# Designing a minibinder against a Chitinophaga VapC toxin

The target is a type II toxin-antitoxin system VapC family toxin from Chitinophaga.

Target sequence: MKRYLLDTGILVHYARQSDLYKEIEAQEKLTAADCIPMISVVTYGEILSFAQQKNWVTKRKQEIQKLINRIIIIDINSSDSNLLDAYSTIDAYSKGKLPGHPLGKSSITMGKNDIWIAATALVAKAKLLTVDNDFDHLNEKYIKVIKFQQK

Starting binder: MTASIRAAHRRRQRQLAGVRRKLGDTPDTRVVRRKLRRFTSPEIQALSPAAQFDVLVEIFALLRRLLIEAD

The two are predicted to dock like this:
Amino acid sequence: MKRYLLDTGILVHYARQSDLYKEIEAQEKLTAADCIPMISVVTYGEILSFAQQKNWVTKRKQEIQKLINRIIIIDINSSDSNLLDAYSTIDAYSKGKLPGHPLGKSSITMGKNDIWIAATALVAKAKLLTVDNDFDHLNEKYIKVIKFQQK
Amino acid sequence: MTASIRAAHRRRQRQLAGVRRKLGDTPDTRVVRRKLRRFTSPEIQALSPAAQFDVLVEIFALLRRLLIEAD
């Protein structure tokens, strides 16, 4: 089973069935039966906010809800010590302040939701699909990042 | 069982209910129902939360095939 964690950008492209959606599907086959798509609850919050900001019509809201109903949503909970440990490790590493694990470049302050998304991909053993450069320093270190170029 | 695992288990149960409304009571839906009932067994509850999550991912894989069929 192939586990993929999706960010908000990827979800929007899938809901719209954009040209980028076609490229992702050709390469990764996220709709295949052996694929397990996942999102963090923070991504769910972001897509709900985006739908309000764009004033999506009922049909588009229904399409994104159908997509989300076929996706595992991963909560954030204080009892999840592995997730909290992943969060703290990724953030400290990105800032160049993780003892024994130098970043090797200028400090990176990640967006808070991006830290949660990366931490979730790590503990869920999922490849992170994104259109975003903000995860590049984590690739092949803590997580596997599969990045697509927005056009 | 942690709150996150409890919530994930409830989500799988709701998904199965939806599938059963559209496809009826089939051998495949009965397999999923049995697996969801066994999730609260002593054997599964003795697993770590990470291992319990992996069990729910396996159940979701079966449900996902049925969710696609129901559409």
């Amino acid at each position: 089973m192939k586990r993929y964690l999706l960010d908000t950008g990827i979800l929007v492209h899938y809901a719209r069935q954009s040209d980028l959606y076609k490229e992702i599907e050709a390469q990764e086959k996220l709709t295949a039966a052996d694929c397990i798509p996942m999102i963090s609850v923070v991504t769910y919050g972001e897509i709900l906010s985006f739908a309000q900001q764009k004033n999506w019509v009922t049909k588009r809201k229904q399409e994104i809800q159908k997509l989300i109903n076929r996706i595992i949503i991963i909560d954030i909970n204080s009892s999840d010590s592995n997730l909290l440990d992943a969060y703290s490790t990724i953030d400290a590493y990105s800032k160049g302040k993780l003892p024994g694990h130098p970043l090797g470049k200028s400090s990176i302050t990640m967006g808070k939701n991006d830290i949660w998304i990366a931490a979730t991909a790590l503990v869920a053993k999922a490849k992170l699909l994104t259109v975003d450069n903000d995860f590049d320093h984590l690739n092949e270190k803590y997580i596997k990042v599969i990045k697509f170029q927005q056009k | 069982m942690t709150a996150s695992i409890r919530a994930a288990h409830r989500r799988r149960q709701r998904q199965l209910a939806g599938v059963r409304r559209k496809l009826g009571d089939t051998p495949d839906t009965r397999v999923v129902r049995r697996k969801l009932r066994r999730f609260t067994s002593p054997e599964i509850q003795a697993l770590s939360p990470a291992a319990q999550f992996d069990v729910l991912v396996e159940i979701f894989a079966l449900l996902r095939r049925l969710l696609i069929e129901a559409d």

Every structure and every effect on binding described here comes from computation, not from experiment.

## Helix 4 and the start of helix 1

The A50S design, built from the starting binder, is predicted to bind neither more nor less strongly. Binder position 50, in helix 4, makes no lasting contact with the target as alanine or serine, so the added hydroxyl finds no partner there. The starting binder remains the parent sequence, which changes only when a design improves on it.

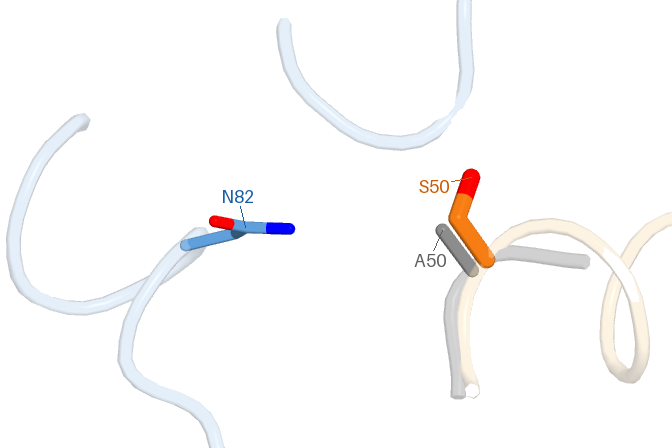
A50S near target Asn82, with the old side chain in gray, the new one in orange and the target in blue. Throughout, dashed lines are the polar contacts of just the one model drawn; the discussion ignores those that don't recur across predictions.

R65Q is predicted to strengthen binding and is carried forward. Arginine and glutamine both rest against target Ala33, so the contacts don't explain the gain, though the positive charge appears unnecessary.

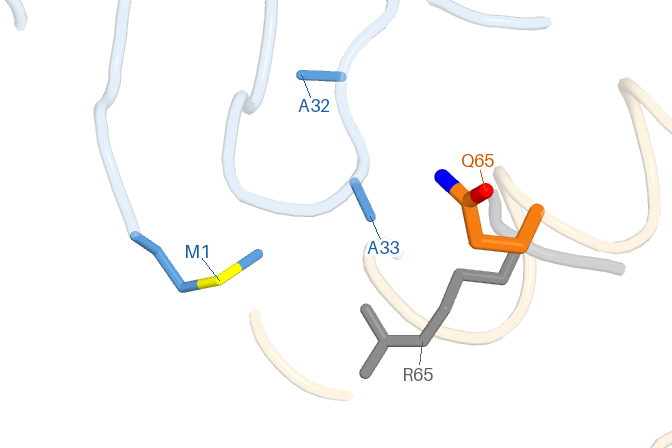
R65Q with target Met1, Ala32 and Ala33.

Think of A7N with F60R as a large downgrade to predicted binding. In the parent, binder Ala7 only grazes target Asp75, while binder Phe60 lies against target Ile36, Arg70, Ile71 and Ile72. The variant cannot be placed reliably on the target. A positive charge among isoleucines and beside an arginine is the likelier culprit, but neither mutation is tested alone.

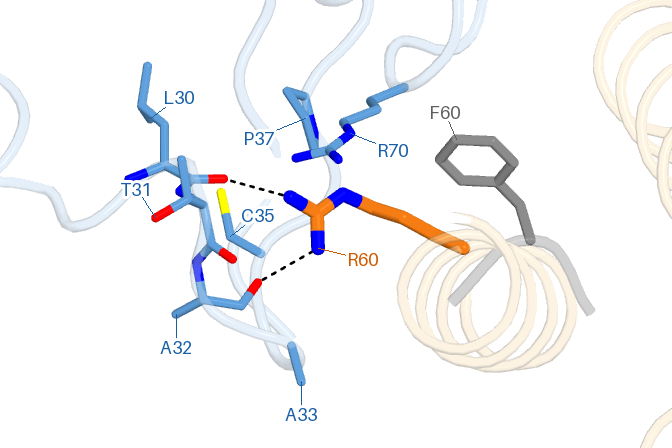
F60R with target Leu30, Ala32, Cys35, Pro37 and Arg70.

With A3P, R10G and L67I together, modelled binding rises, and all three join the parent sequence. Binder Pro3 settles against target Asn77, where alanine only brushed Asn77 and Ser79. Binder position 10 stays out of the interface, and Ile67 merely skims target Asn69 and Arg70, whereas leucine rested on Asn69. Binder Val57 also picks up target Met38. Proline is often comfortable at the start of a helix and may supply a rigid contact there, but the credit cannot be divided.

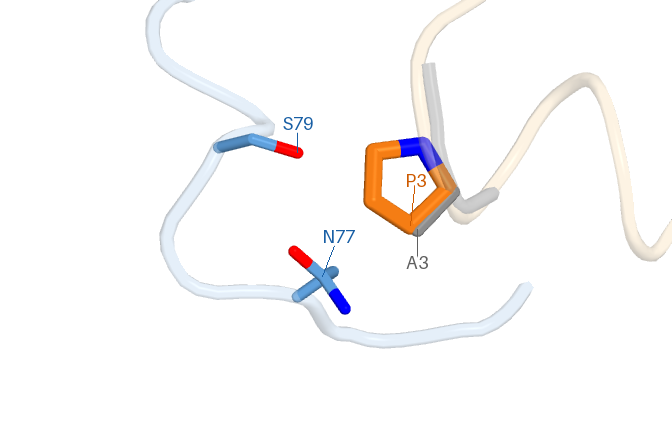
A3P with target Asn77 and Ser79.

## Helix 1 and the isoleucine-rich strand

The predicted effect of A8L with L62P is to strengthen binding, and both are kept. Binder Leu8 just reaches target Ile72 and Ile73, hydrophobic strand residues that alanine did not engage. Position 62 has no regular target contact before or after. Elsewhere, binder Gln15 adds a hydrogen bond to target Asn69, and binder Ala61 meets target Met1. Proline usually disturbs a helix, so a small adjustment of helix 4 could matter as much as the leucine.

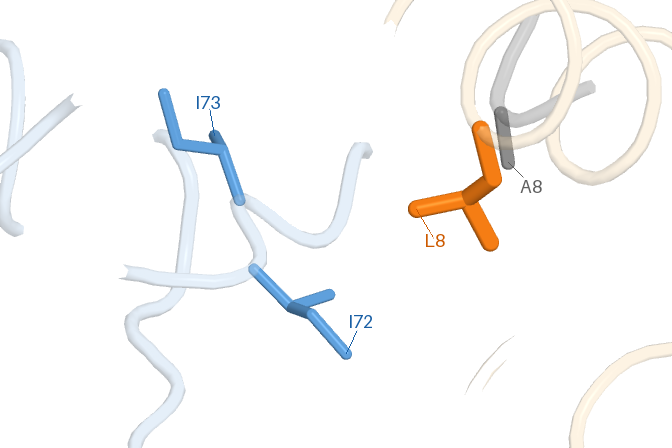
A8L with target Ile72 and Ile73.

The design carrying Q15N, D54E and F60L loses much of its predicted affinity and has no dependable bound arrangement. Each mutation is chemically mild, but each alters a working contact. Asparagine shortens the side chain that hydrogen bonds to target Asn69, glutamate lengthens the one that forms a salt bridge with target Arg3, and leucine replaces the ring on the target's isoleucine patch. Reach and shape probably matter at one or more of these sites.

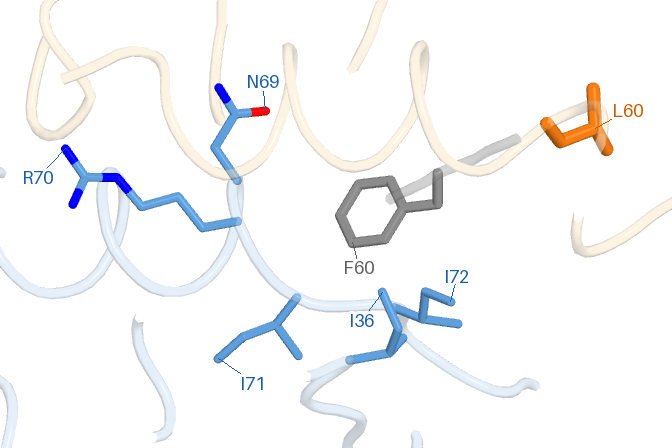
F60L, with the variant overlaid on the parent's pose, beside target Ile36, Asn69, Arg70, Ile71 and Ile72.

Built from the same parent sequence, the A7K design is predicted to be a far weaker binder. Lysine gives up alanine's light touch on target Asp75 and forms no salt bridge in its place. The binder shifts, losing the hydrogen bond from its Ser4 to target Asp80, one from its Gln15 to target Asn69, and the contact of its Phe60 with target Ile36. Position 7 may need a small residue, which would also fit the design containing A7N.

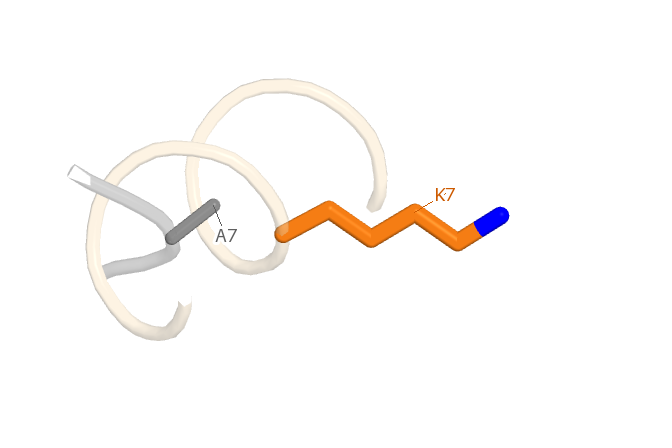
A7K, with the parent binder overlaid on the variant's pose and no target residue near enough to draw.

R12Q is computed to improve binding and enters the parent sequence. Binder Arg12 only skirted target Ile71 and Ile72, and glutamine makes no persistent contact. The gains appear on helix 4, where Val57 now meets target Ile72 and Ile67 sits against target Asn69. Removing a long, charged side chain from the edge of a hydrophobic patch may let the binder seat better.

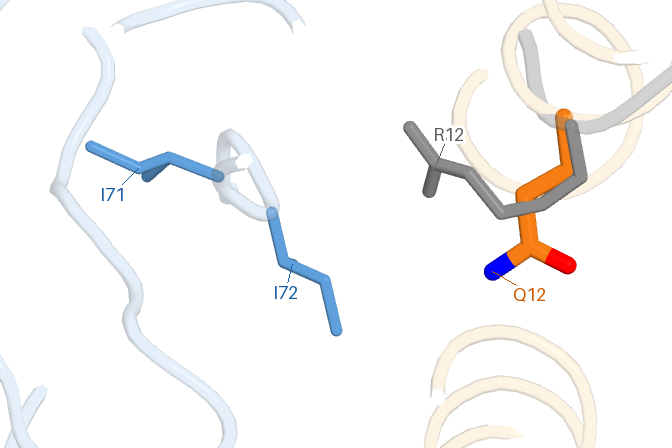
R12Q with target Ile71 and Ile72.

## The hydrophobic center and binder Arg11

Taken together, P3A, F53G and D71P amount to a large downgrade in expected binding. Binder Ala3 returns to a glancing contact with target Asn77 and Ser79. Glycine removes the ring that covered target Met38, Ile74 and Ala124, and proline removes the salt bridge to target Arg70. Binder Ser4 also loses target Asp80. A new salt bridge from binder Asp54 to target Lys125 and a contact from binder Glu58 to target Met1 do not compensate. The missing ring is a plausible main cause, though it is not isolated.

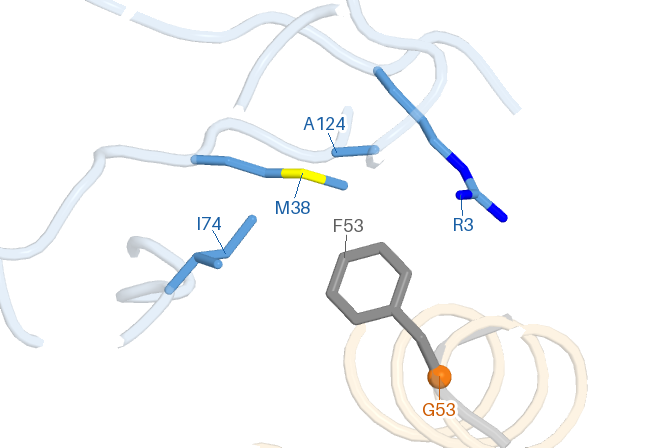
F53G with target Arg3, Met38, Ile74 and Ala124.

With L8F, modelled binding holds about steady. Binder Leu8 by now sits against target Ile72, and phenylalanine does the same, while binder Asp71 gains a contact with target Lys66. Either hydrophobic side chain seems to serve, and leucine stays.

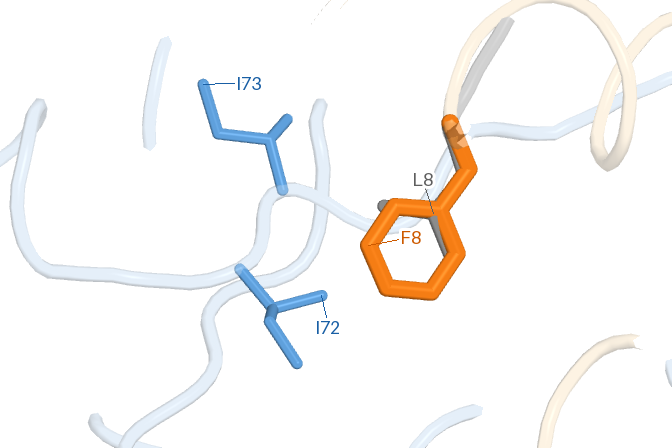
L8F with target Ile72 and Ile73.

What R11L, V57Y and A61F do to predicted binding is weaken it severely, leaving no trustworthy model of the complex. In the parent, binder Arg11 hydrogen bonds to the backbone of target Ile68 and Ile71 and lies along Ile73. A leucine side chain cannot make those bonds. Binder Val57 fits among target Arg3, Ile36, Met38 and Ile72, and binder Ala61 against target Met1, so two new rings may also crowd the interface.

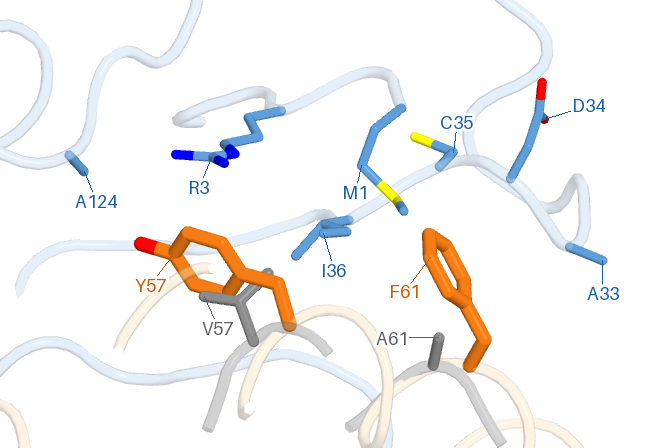
V57Y and A61F with target Met1, Arg3, Ala33, Ile36 and Ala124.

The design combining P3A, R11Q and Q65R suffers a large loss of computed affinity. Binder Gln11 keeps none of arginine's contacts, perhaps because it is too short to reach the target backbone. The other mutations undo earlier changes, loosening contact with target Asn77 and Ala33. Binder Ser4 again loses target Asp80, as in the other design with P3A, and binder Val57 loses target Ile72. All three mutations may contribute.

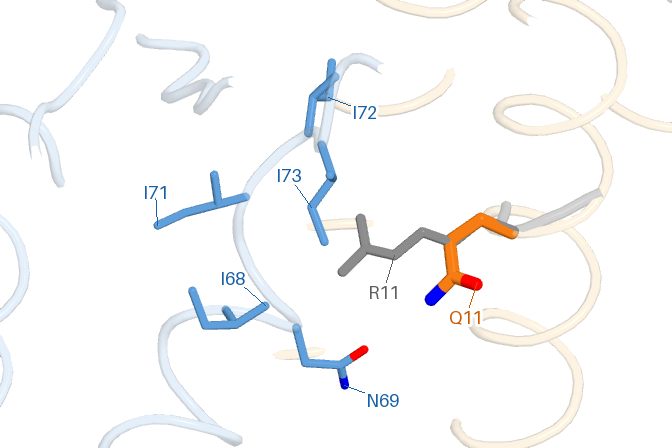
R11Q with target Ile68, Asn69, Ile71, Ile72 and Ile73.

The E69A design is predicted to be about as strong a binder as its parent and is not kept. Neither side chain engages the target, so this charge appears dispensable.

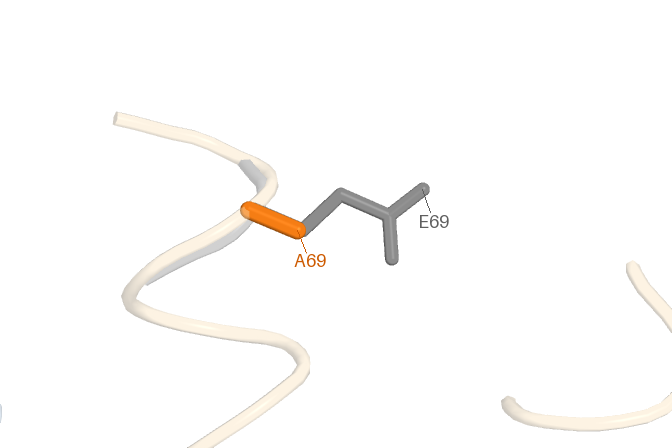
E69A, with no target residue close enough to show.

R11I with F60M is predicted to weaken binding. Binder Ile11 loses the backbone hydrogen bonds and the contact with target Ile73. Binder Met60 retains target Arg70 and Ile72 but lets go of Ile36 and Ile71, suggesting that a flexible chain covers this patch less fully than a flat ring. Either loss could account for the result.

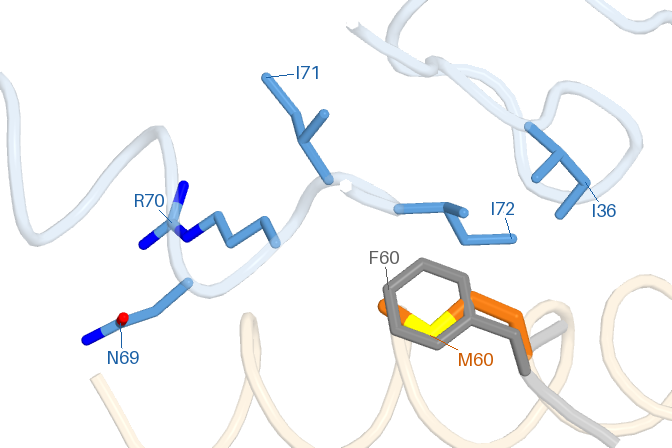
F60M with target Ile36, Asn69, Arg70, Ile71 and Ile72.

## The periphery and the surface around target Arg70

Think of V19A with T40L as neutral for predicted binding. These binder positions, in helices 1 and 2, make no sustained target contact in either form. Binder Val57 loses target Ile72 without evident cost, so that contact alone may not explain the earlier gain from R12Q. The parent sequence stands.

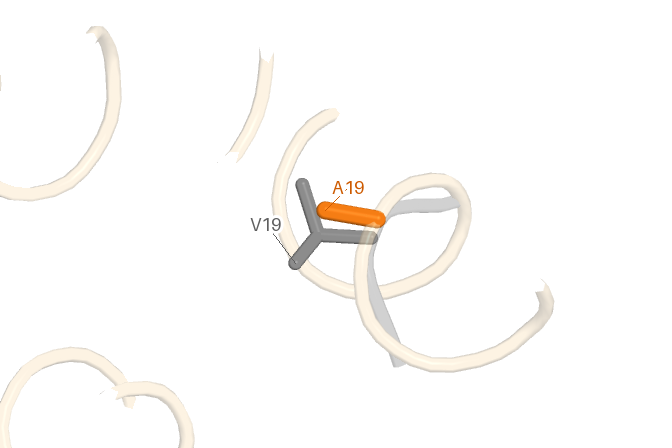
V19A, with no target residue within drawing distance.

With Q15H and D71M, modelled binding drops sharply. Binder His15 touches target Asn69 but lacks glutamine's hydrogen bonds, and binder Met71 trades a salt bridge for packing against target Lys66 and Arg70. Binder Arg11 leaves the backbone of target Ile68 and Ile71 to pair with Asp75, as it did in the starting design, while binder Pro3 gains target Ser79. The added contacts seem a poor exchange for the hydrogen bonds of helix 1.

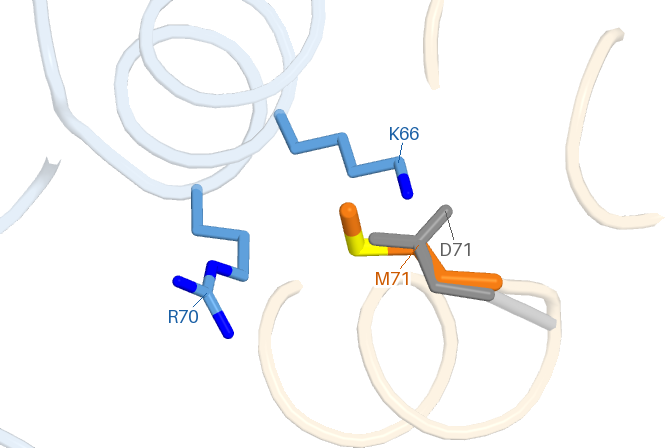
D71M with target Lys66 and Arg70.

The expected effect of Q65H is to leave binding much as it is, so glutamine stays. Histidine gives up the contact with target Ala33, which therefore seems to count for little. The earlier benefit at binder position 65 may have come mainly from removing arginine.

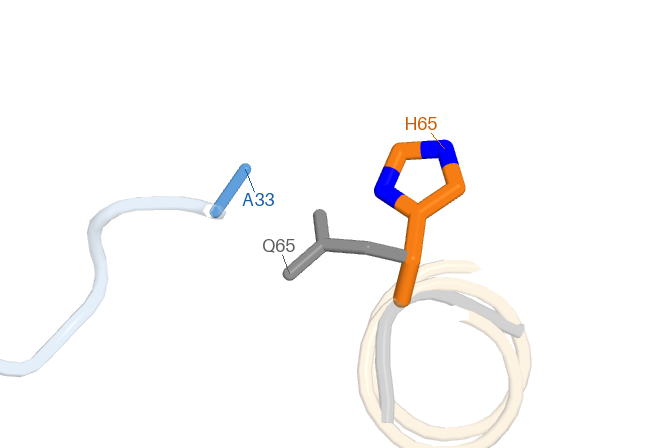
Q65H with target Ala33.

The D71Q design keeps its predicted affinity without displacing the parent. In place of the salt bridge, binder Gln71 hydrogen bonds to target Arg70 and the backbone of target Lys66, and lies against both. A neutral polar residue can apparently stand in for the acid.

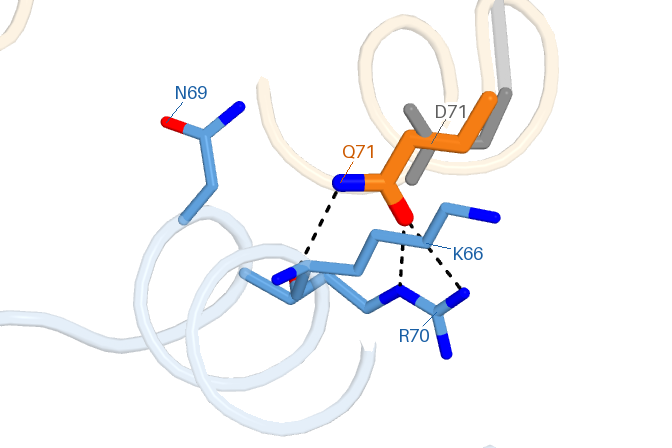
D71Q with target Lys66, Asn69 and Arg70.

Built with V57Y and F60W, the next design is predicted to bind more weakly than the parent sequence. Binder Tyr57 gains target Ala124, but both new rings lose target Ile36. Binder Phe53 comes away from target Met38 and Ile74, and binder Gln15 loses a hydrogen bond to target Asn69. New contacts from binder Arg64 to target Thr31 and binder Asp71 to target Lys66 do not make up the difference. The larger rings probably disrupt a closely fitted surface.

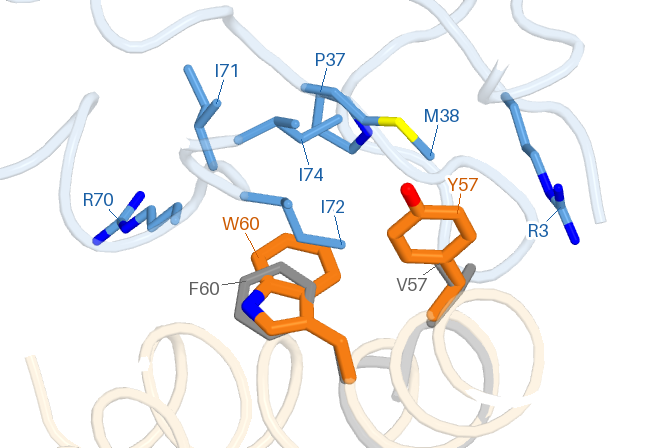
F60W and V57Y with target Arg3, Pro37, Met38, Arg70, Ile71, Ile72 and Ile74.

## The interface as a whole

The best design is the one produced by R12Q. It carries A3P, A8L, R10G, R12Q, L62P, R65Q and L67I, has a confidently modelled interface, and is predicted to bind far better than the starting binder.

Final sequence: MTPSIRALHGRQQRQLAGVRRKLGDTPDTRVVRRKLRRFTSPEIQALSPAAQFDVLVEIFAPLRQLIIEAD

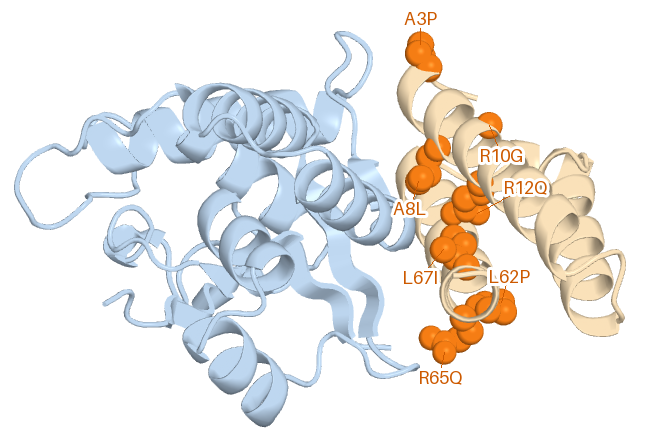
The final complex, with the target in pale blue, the binder in pale orange and side chains that differ from the start as orange spheres.

The predictions favor a closely fitted hydrophobic face on binder helix 4, with Phe53, Val57 and Phe60 covering target Ile36, Met38, Ile71, Ile72, Ile74 and Ala124. Beside it, they favor hydrogen bond donors with enough reach: binder Arg11 for the backbone of target Ile68 and Ile71, and binder Gln15 for target Asn69. These five positions change only in combinations, so their individual importance is inferred. Binder Asp54 pairs with target Arg3, and binder Arg64, never mutated, bonds to the backbone of target Leu30, Ala32, Cys35 and Arg70.

At the binder's edges, the predictions prefer glutamine to arginine at positions 12 and 65, and accept leucine or phenylalanine at 8 and aspartate or glutamine at 71. Proline at 3 looks useful, though it is never tested alone. They disfavor lysine at 7, and designs that strip the hydrogen bonds from 11 or 15, remove the rings at 53 or 60, or add charge or bulk to the hydrophobic center.